# Antibody design against a bacterial polymerase beta nucleotidyltransferase domain-containing protein

Target sequence: MIDEQRLKQTVQHIVEAAHPSRVILFGSYGRNEATENSDLDLMIIQPRVENQIEEMIHLRQILGSIGIGIDLLIYSEAEFERRRRVPGTVHYWAHREGRTLYEAAH

Starting antibody Fv, numbered sequentially along each chain: VH: QVQLVQSGAEVKKPGASVKVSCKASGYTSTKDPTNWMRQAPGQGLEWMGWIDQETGKATYADKFQGRVTFTLDTSISTAYMELSRLRSDDTAVYYCARLEVDPNREINEKWGQGTLVTVSS VL: DVVMTQSPLSLPVTLGQPASISCRSSQSLLLDDGIIGLHWYLQKPGQSPQLLIYLASKRAWGVPDRFSGSGSGTDFTLKISRVEAEDVGVYYCMQVYDVPYTFGQGTKLEIK

Backbone model:
Amino acid sequence: MIDEQRLKQTVQHIVEAAHPSRVILFGSYGRNEATENSDLDLMIIQPRVENQIEEMIHLRQILGSIGIGIDLLIYSEAEFERRRRVPGTVHYWAHREGRTLYEAAH
Amino acid sequence: QVQLVQSGAEVKKPGASVKVSCKASGYTSTKDPTNWMRQAPGQGLEWMGWIDQETGKATYADKFQGRVTFTLDTSISTAYMELSRLRSDDTAVYYCARLEVDPNREINEKWGQGTLVTVSS
Amino acid sequence: DVVMTQSPLSLPVTLGQPASISCRSSQSLLLDDGIIGLHWYLQKPGQSPQLLIYLASKRAWGVPDRFSGSGSGTDFTLKISRVEAEDVGVYYCMQVYDVPYTFGQGTKLEIK
């Protein structure tokens, strides 16, 4: 399992590289149900997203290996706001159960 | 479990306003909005909008924009729908609804019992 | 607005037989990652509507497994593998793809 120190470092690297508006920890870690085999699930919300796949690859290269599986989901603010109210979507679960690890000042 | 109890039936004249209450009890999350629907007698369902429990901000279907207002009183776990300038075709049963999510992330949706609003001259 | 069209509007069924209800949307309801913004409801006589199926194929908590949903794009189906007396009522599809959310006209299921 990832500890809080390493989680903060991971989030700091994402913030420096992507300048997100929000980073949400979700999935089993967000529910406080993580085990040794759990992936780290992060939703990264950005003001605009031109290519989700290219951004995910970029962030994976910056983060490198952190000793556990990591799942990076990247969405625009508009897409997140549109989807988070639809029950059963990943956006819904991230909003409902997730822990905000970073939020840009407004 | 979540229960939604709505205020009682109302009879109104055209041009009046009505305010329907929806009190939530049991476990509820502020992460899920309160939805409002209506159903005219013998007709289907119509979505009116929702109010965000976290922010108190509402989204209205365009048809009702300017005539409907959703509000919250979080101190008593109650949502309100107010519809103004009533017409005879506003005669309907009005419903509130909220999601219920169990510990296994299984979803249900709880509806209030409905509030009949009759608009007649 | 997205228009939802149900068929049939009236569905008499023999107890123990299968039933199928169709719903068609005026545009695709496909969300991200193959998720479909469609719900199914049952309104039993004299009751509030109850959620049966969400996101086209997921059963709501407590819904019997004789109910299933399927479909893609603009064409969706609710199936009941064996109709029971408690299944009587009006079935509605609802799109949750875009606001305003909209319902189909309803399908009234009755026992012959």

All structures and effects described here are computed predictions, and none has been measured.

## The heavy-chain loops

Problem: What do heavy-chain Y27->F and D32->Y in CDR-H1 do together with V101->D in CDR-H3?

Solution: The calculation strongly disfavors this mutant and cannot place it reliably. Originally, heavy-chain D32 hydrogen-bonds to target Y92 and pairs with R96, heavy-chain V101 rests against target W93 and R96, and heavy-chain Y27 makes no lasting contact. Losing a salt bridge and putting charge beside tryptophan could both be costly.

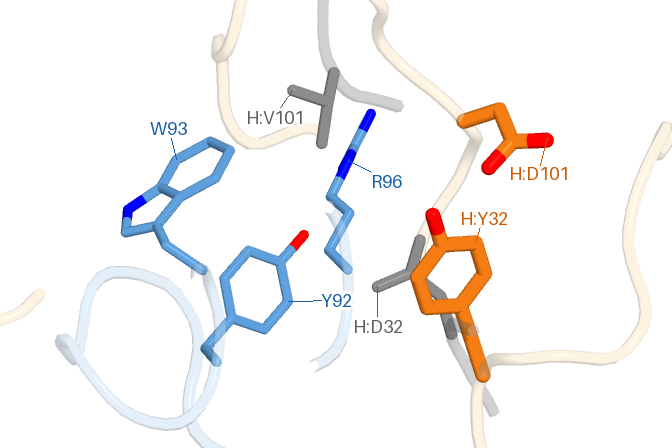
Heavy-chain D32->Y and V101->D near target Y92, W93 and R96, with old side chains gray, new ones orange and target residues blue. Throughout, dashed lines are the polar contacts of just the one model drawn; the discussion ignores those that don't recur across predictions.

Problem: Does lengthening an acid in CDR-H2, heavy-chain D52->E, matter?

Solution: Predicted binding is essentially unchanged, and the starting design stays. Either acid forms salt bridges with target R84 and R85, suggesting that charge matters more than reach.

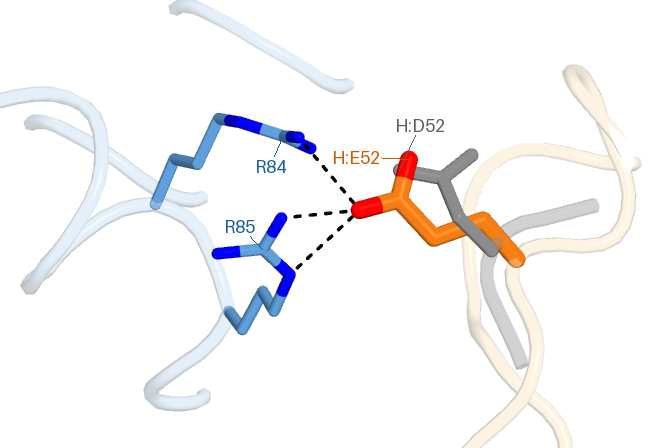
Heavy-chain D52->E beside target R84 and R85.

## Around the target's R85 to T89 loop

Problem: How does heavy-chain D102->N in CDR-H3 fare with light-chain L55->V in CDR-L2?

Solution: The pair is predicted to be beneficial and becomes the best design so far. Heavy-chain position 102 has no steady contact either way. The shorter light-chain valine leaves target G88 and only grazes V86 and P87, while packing appears elsewhere on target V86, P87 and Y92. The contacts do not reveal which change helps.

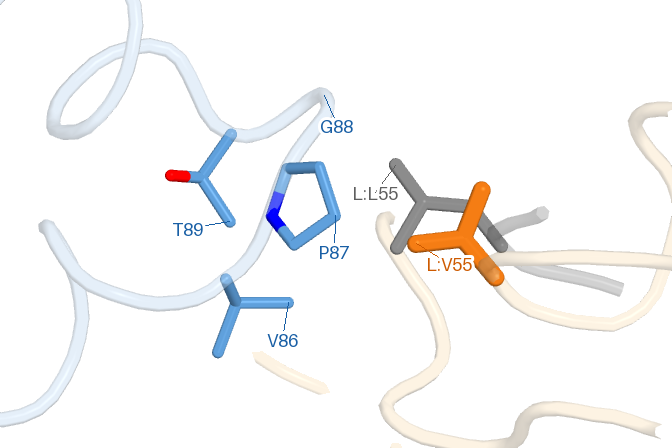
Light-chain L55->V beside target V86 to T89.

Problem: What follows from making CDR-L1 more polar with light-chain I35->N?

Solution: This mutant is predicted to bind more tightly and is carried forward. Isoleucine lies against target G88 and T89; asparagine keeps the T89 contact and hydrogen-bonds to the G88 backbone. An amide may suit the backbone that glycine leaves accessible, even though light-chain D32 loses its salt bridge to target R83.

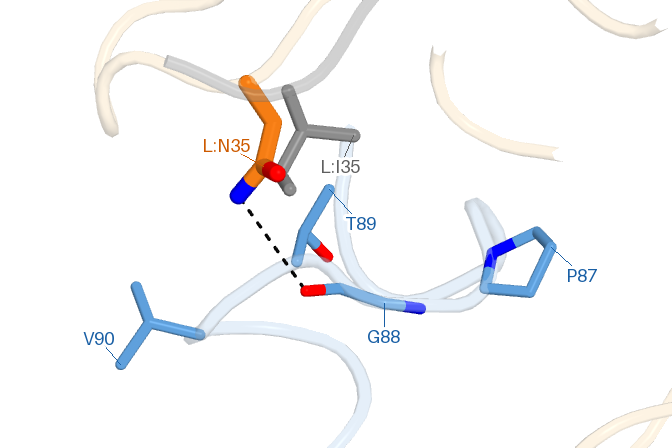
Light-chain I35->N beside target P87 to V90.

Problem: What if heavy-chain P33->G in CDR-H1 joins light-chain D32->P in CDR-L1 and the reversal V55->L?

Solution: Predicted binding is improved, and all three changes are kept. The light-chain proline contacts target E79 and R83, plausibly relieving repulsion between the old aspartate and E79. Leucine again meets target G88, although light-chain N35 loses its hydrogen bond there. Heavy-chain position 33 releases target R85, which gains a hydrogen bond from heavy-chain T59. No single change can take the credit.

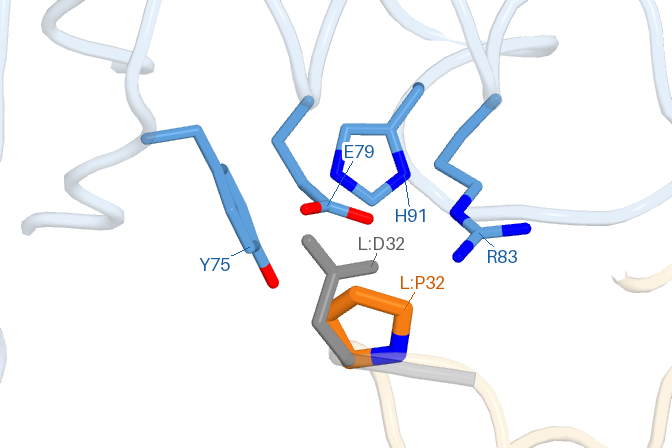
Light-chain D32->P among target Y75, E79, R83 and H91.

Problem: What is the effect of heavy-chain I107->L in CDR-H3 with light-chain V99->I in CDR-L3?

Solution: The pair is predicted to be strongly deleterious, with no dependable binding geometry. Heavy-chain I107 normally nestles against target P87, Y92 and W93, while light-chain V99 merely brushes target R85. Both changes preserve hydrophobicity, so shape is the likelier cause.

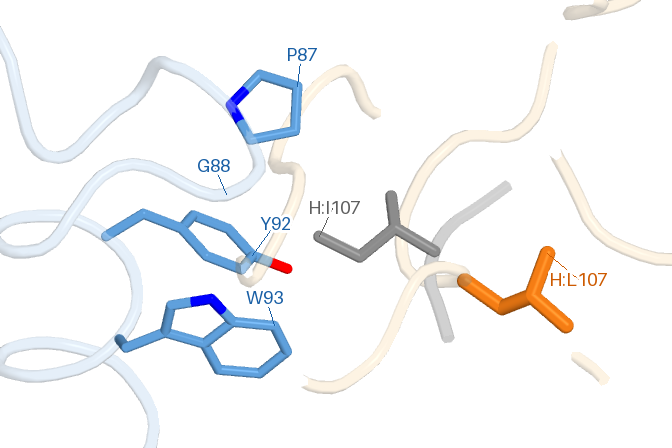
Heavy-chain I107->L, overlaid on the earlier pose, near target P87, Y92 and W93.

## The flanking helices and neighboring loop

Problem: How do two tyrosines fare, heavy-chain K31->Y in CDR-H1 and D52->Y in CDR-H2?

Solution: The mutant is predicted to bind more weakly than the best design so far. Heavy-chain Y31 still touches target H95 and R96 but lacks lysine's backbone hydrogen bond to H95. Heavy-chain Y52 trades a salt bridge with target R84 for packing on R84 and R85 and a hydrogen bond to the E81 backbone, perhaps a poor exchange.

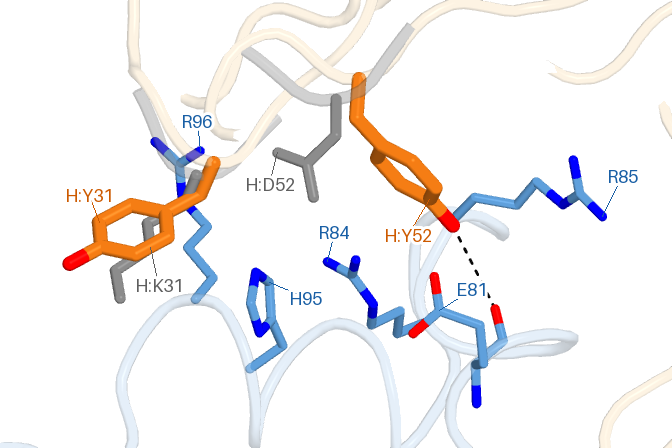
Heavy-chain K31->Y and D52->Y with target E81, R84, R85, H95 and R96.

Problem: What about heavy-chain D52->N with light-chain Y101->F in CDR-L3?

Solution: Predicted binding is greatly reduced. Asparagine hydrogen-bonds to target E81 in place of the salt bridge to R84, again suggesting that this position prefers an acid. Phenylalanine stays against target R85, but the missing hydroxyl may also count.

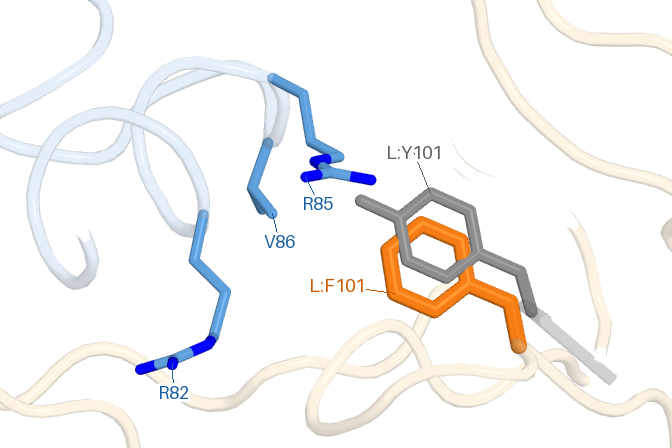
Light-chain Y101->F near target R82, R85 and V86.

Problem: How does CDR-L1 respond to light-chain P32->I and N35->I?

Solution: The calculation disfavors the pair. Light-chain I32 keeps target E79 but exchanges R83 for Y75, and light-chain I35 loses asparagine's faint contact with target G88 and T89. Light-chain D33 also loses its hydrogen bond to the target V90 backbone, so the loop may sit less well.

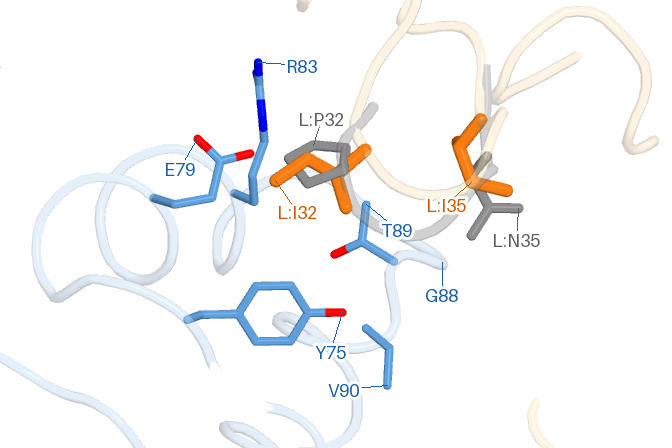
Light-chain P32->I and N35->I near target Y75, E79, R83 and G88 to V90.

Problem: What happens when CDR-H3 takes heavy-chain L99->K, R105->T and I107->L?

Solution: Much weaker binding is predicted, and the complex is uncertain. In the best design so far, heavy-chain L99 and I107 cover target P87 and Y92, while heavy-chain R105 lies on target W93 and pairs with E97. Threonine cannot supply that salt bridge. Both mutants carrying I107->L fare badly, though neither isolates it.

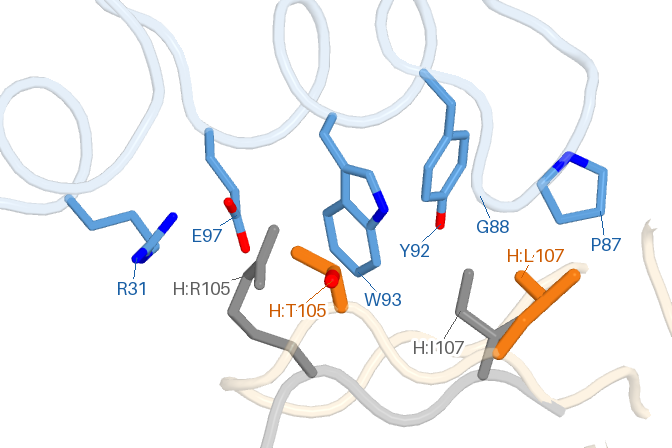
Heavy-chain R105->T and I107->L, overlaid on the earlier pose, near target R31, P87, Y92, W93 and E97.

Problem: What comes of heavy-chain S29->W and K31->Y in CDR-H1 with light-chain D33->N in CDR-L1?

Solution: This set is heavily disfavored by the calculation, leaving no trustworthy contacts. Beforehand, heavy-chain S29 and K31 hydrogen-bond to target R96 and H95 respectively, and light-chain D33 to the target V90 backbone. Two large rings may crowd the helix, and the amide may alter the backbone bond.

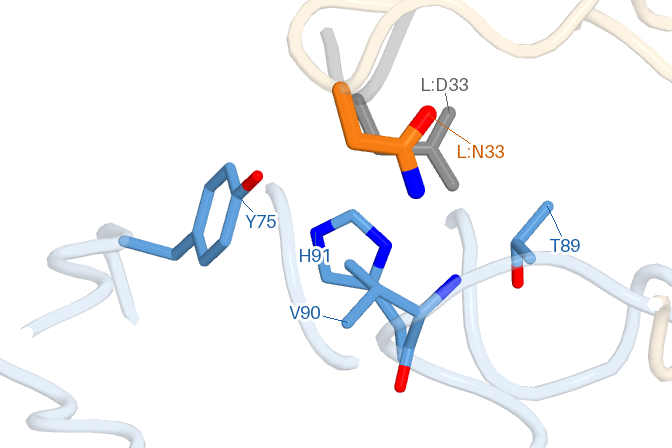
Light-chain D33->N, overlaid on the earlier pose, near target Y75 and T89 to H91.

Problem: How do heavy-chain K31->W and the light-chain framework change Y54->W perform?

Solution: They are predicted to be highly deleterious together. Like tyrosine, heavy-chain W31 touches target H95 and R96 without the backbone hydrogen bond. The light-chain ring shifts from target P87 to G88, and light-chain H39 also loses that proline, suggesting that added bulk disturbs the fit.

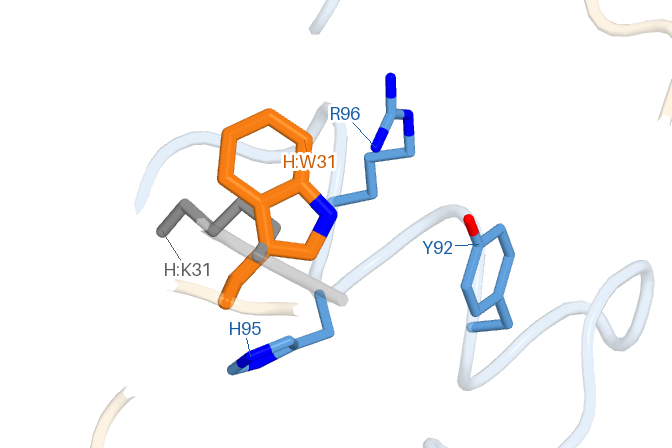
Heavy-chain K31->W beside target Y92, H95 and R96.

## The light-chain loops and their heavy-chain partners

Problem: What do light-chain Y97->L and D98->T do in CDR-L3?

Solution: The pair is predicted to be neutral and is not kept. Light-chain position 97 bonds to target R83 through its own backbone, which leucine can do too. Threonine gives up the salt bridge to target R82, apparently at little cost.

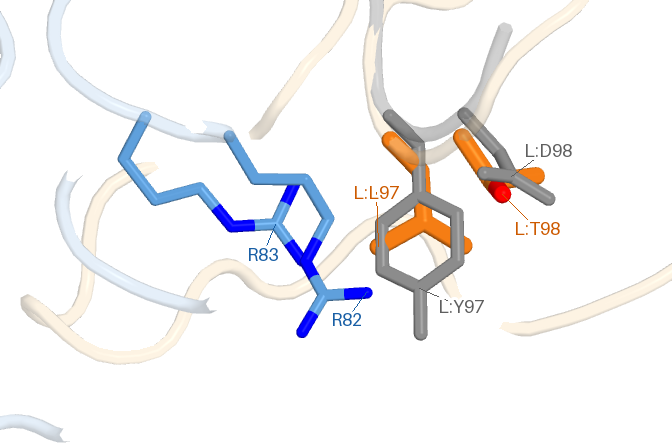
Light-chain Y97->L and D98->T beside target R82 and R83.

Problem: What results from heavy-chain D32->E and R105->S with light-chain L55->F?

Solution: Predicted binding falls sharply, and no reliable arrangement emerges. The longer acid may misalign contacts with target Y92 and R96, serine cannot form the salt bridge to E97, and phenylalanine may crowd G88. These possibilities cannot be separated.

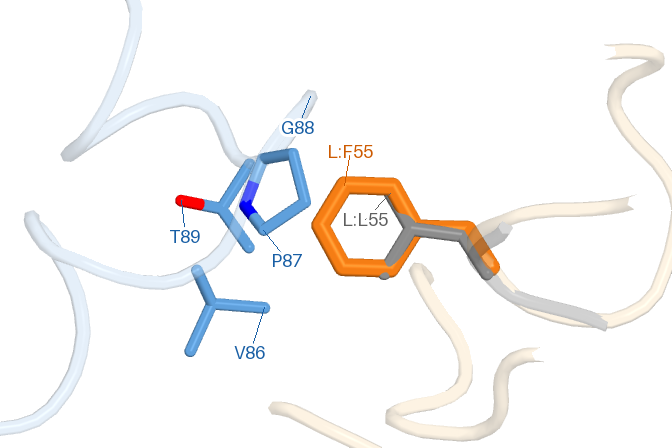
Light-chain L55->F, overlaid on the earlier pose, beside target V86 to T89.

Problem: How do heavy-chain T30->D in CDR-H1 and L99->P in CDR-H3 combine with light-chain P32->S?

Solution: The calculation shows no clear preference, so the best design so far stands. Heavy-chain position 30 stays out of contact, and heavy-chain P99 keeps target P87 but loses Y92. Serine leaves target R83 and hydrogen-bonds to E79 and H91, possibly offsetting the lost packing.

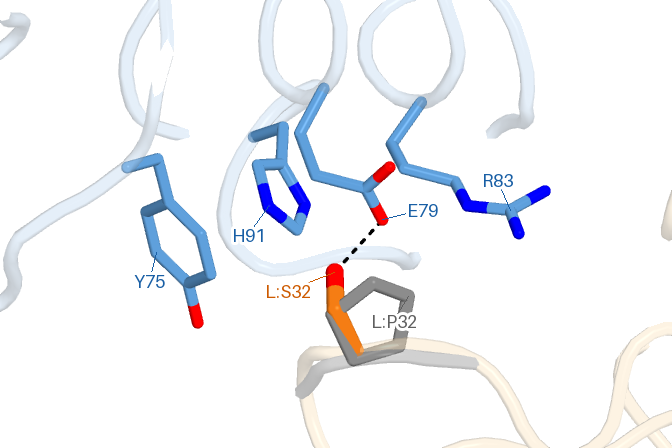
Light-chain P32->S among target Y75, E79, R83 and H91.

Problem: What if light-chain P32->S comes with heavy-chain L99->D instead?

Solution: Predicted binding is about the same, and neither change is adopted. Aspartate touches target P87 and Y92 as leucine does, although heavy-chain D32 loses its hold on that tyrosine. Serine trades target R83 for Y75 and hydrogen-bonds to E79, which may compensate.

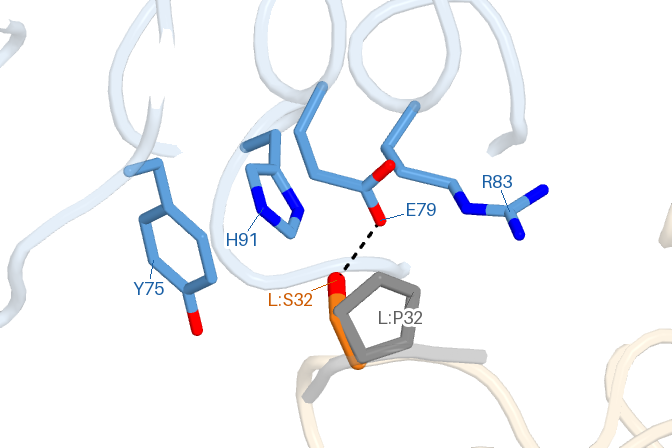
Light-chain P32->S near target Y75, E79, R83 and H91.

## The whole interface

The best design overall carries heavy-chain P33->G and D102->N with light-chain D32->P and I35->N. It is predicted to bind much more tightly than the start.

Final sequence: VH: QVQLVQSGAEVKKPGASVKVSCKASGYTSTKDGTNWMRQAPGQGLEWMGWIDQETGKATYADKFQGRVTFTLDTSISTAYMELSRLRSDDTAVYYCARLEVNPNREINEKWGQGTLVTVSS VL: DVVMTQSPLSLPVTLGQPASISCRSSQSLLLPDGNIGLHWYLQKPGQSPQLLIYLASKRAWGVPDRFSGSGSGTDFTLKISRVEAEDVGVYYCMQVYDVPYTFGQGTKLEIK

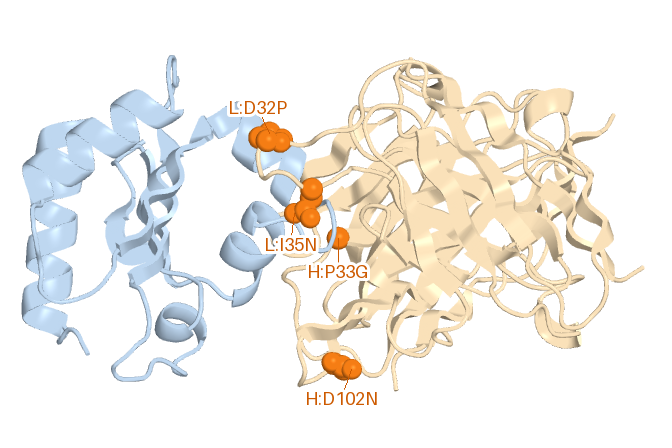
The final complex, with the target pale blue, the binder pale orange and side chains that differ from the start as orange spheres.

In the heavy chain, the predictions favor keeping hydrophobic V101 and I107 on the patch formed by target P87, Y92 and W93. Around it, they favor complementary charges: heavy-chain D32 for target R96, an acid at heavy-chain position 52 for target R84, and heavy-chain R105 for target E97.

Light-chain position 35 does better with asparagine than isoleucine, the only gain traced to one change. Uncharged proline or serine appears to suit light-chain position 32 beside target E79. Heavy-chain position 99 and light-chain positions 97 and 98 seem more permissive.

Although the evidence comes from combined changes, the predictions argue against large aromatic rings at heavy-chain position 31, altered branching at heavy-chain I107, and removing the charges at heavy-chain positions 32, 52 and 105.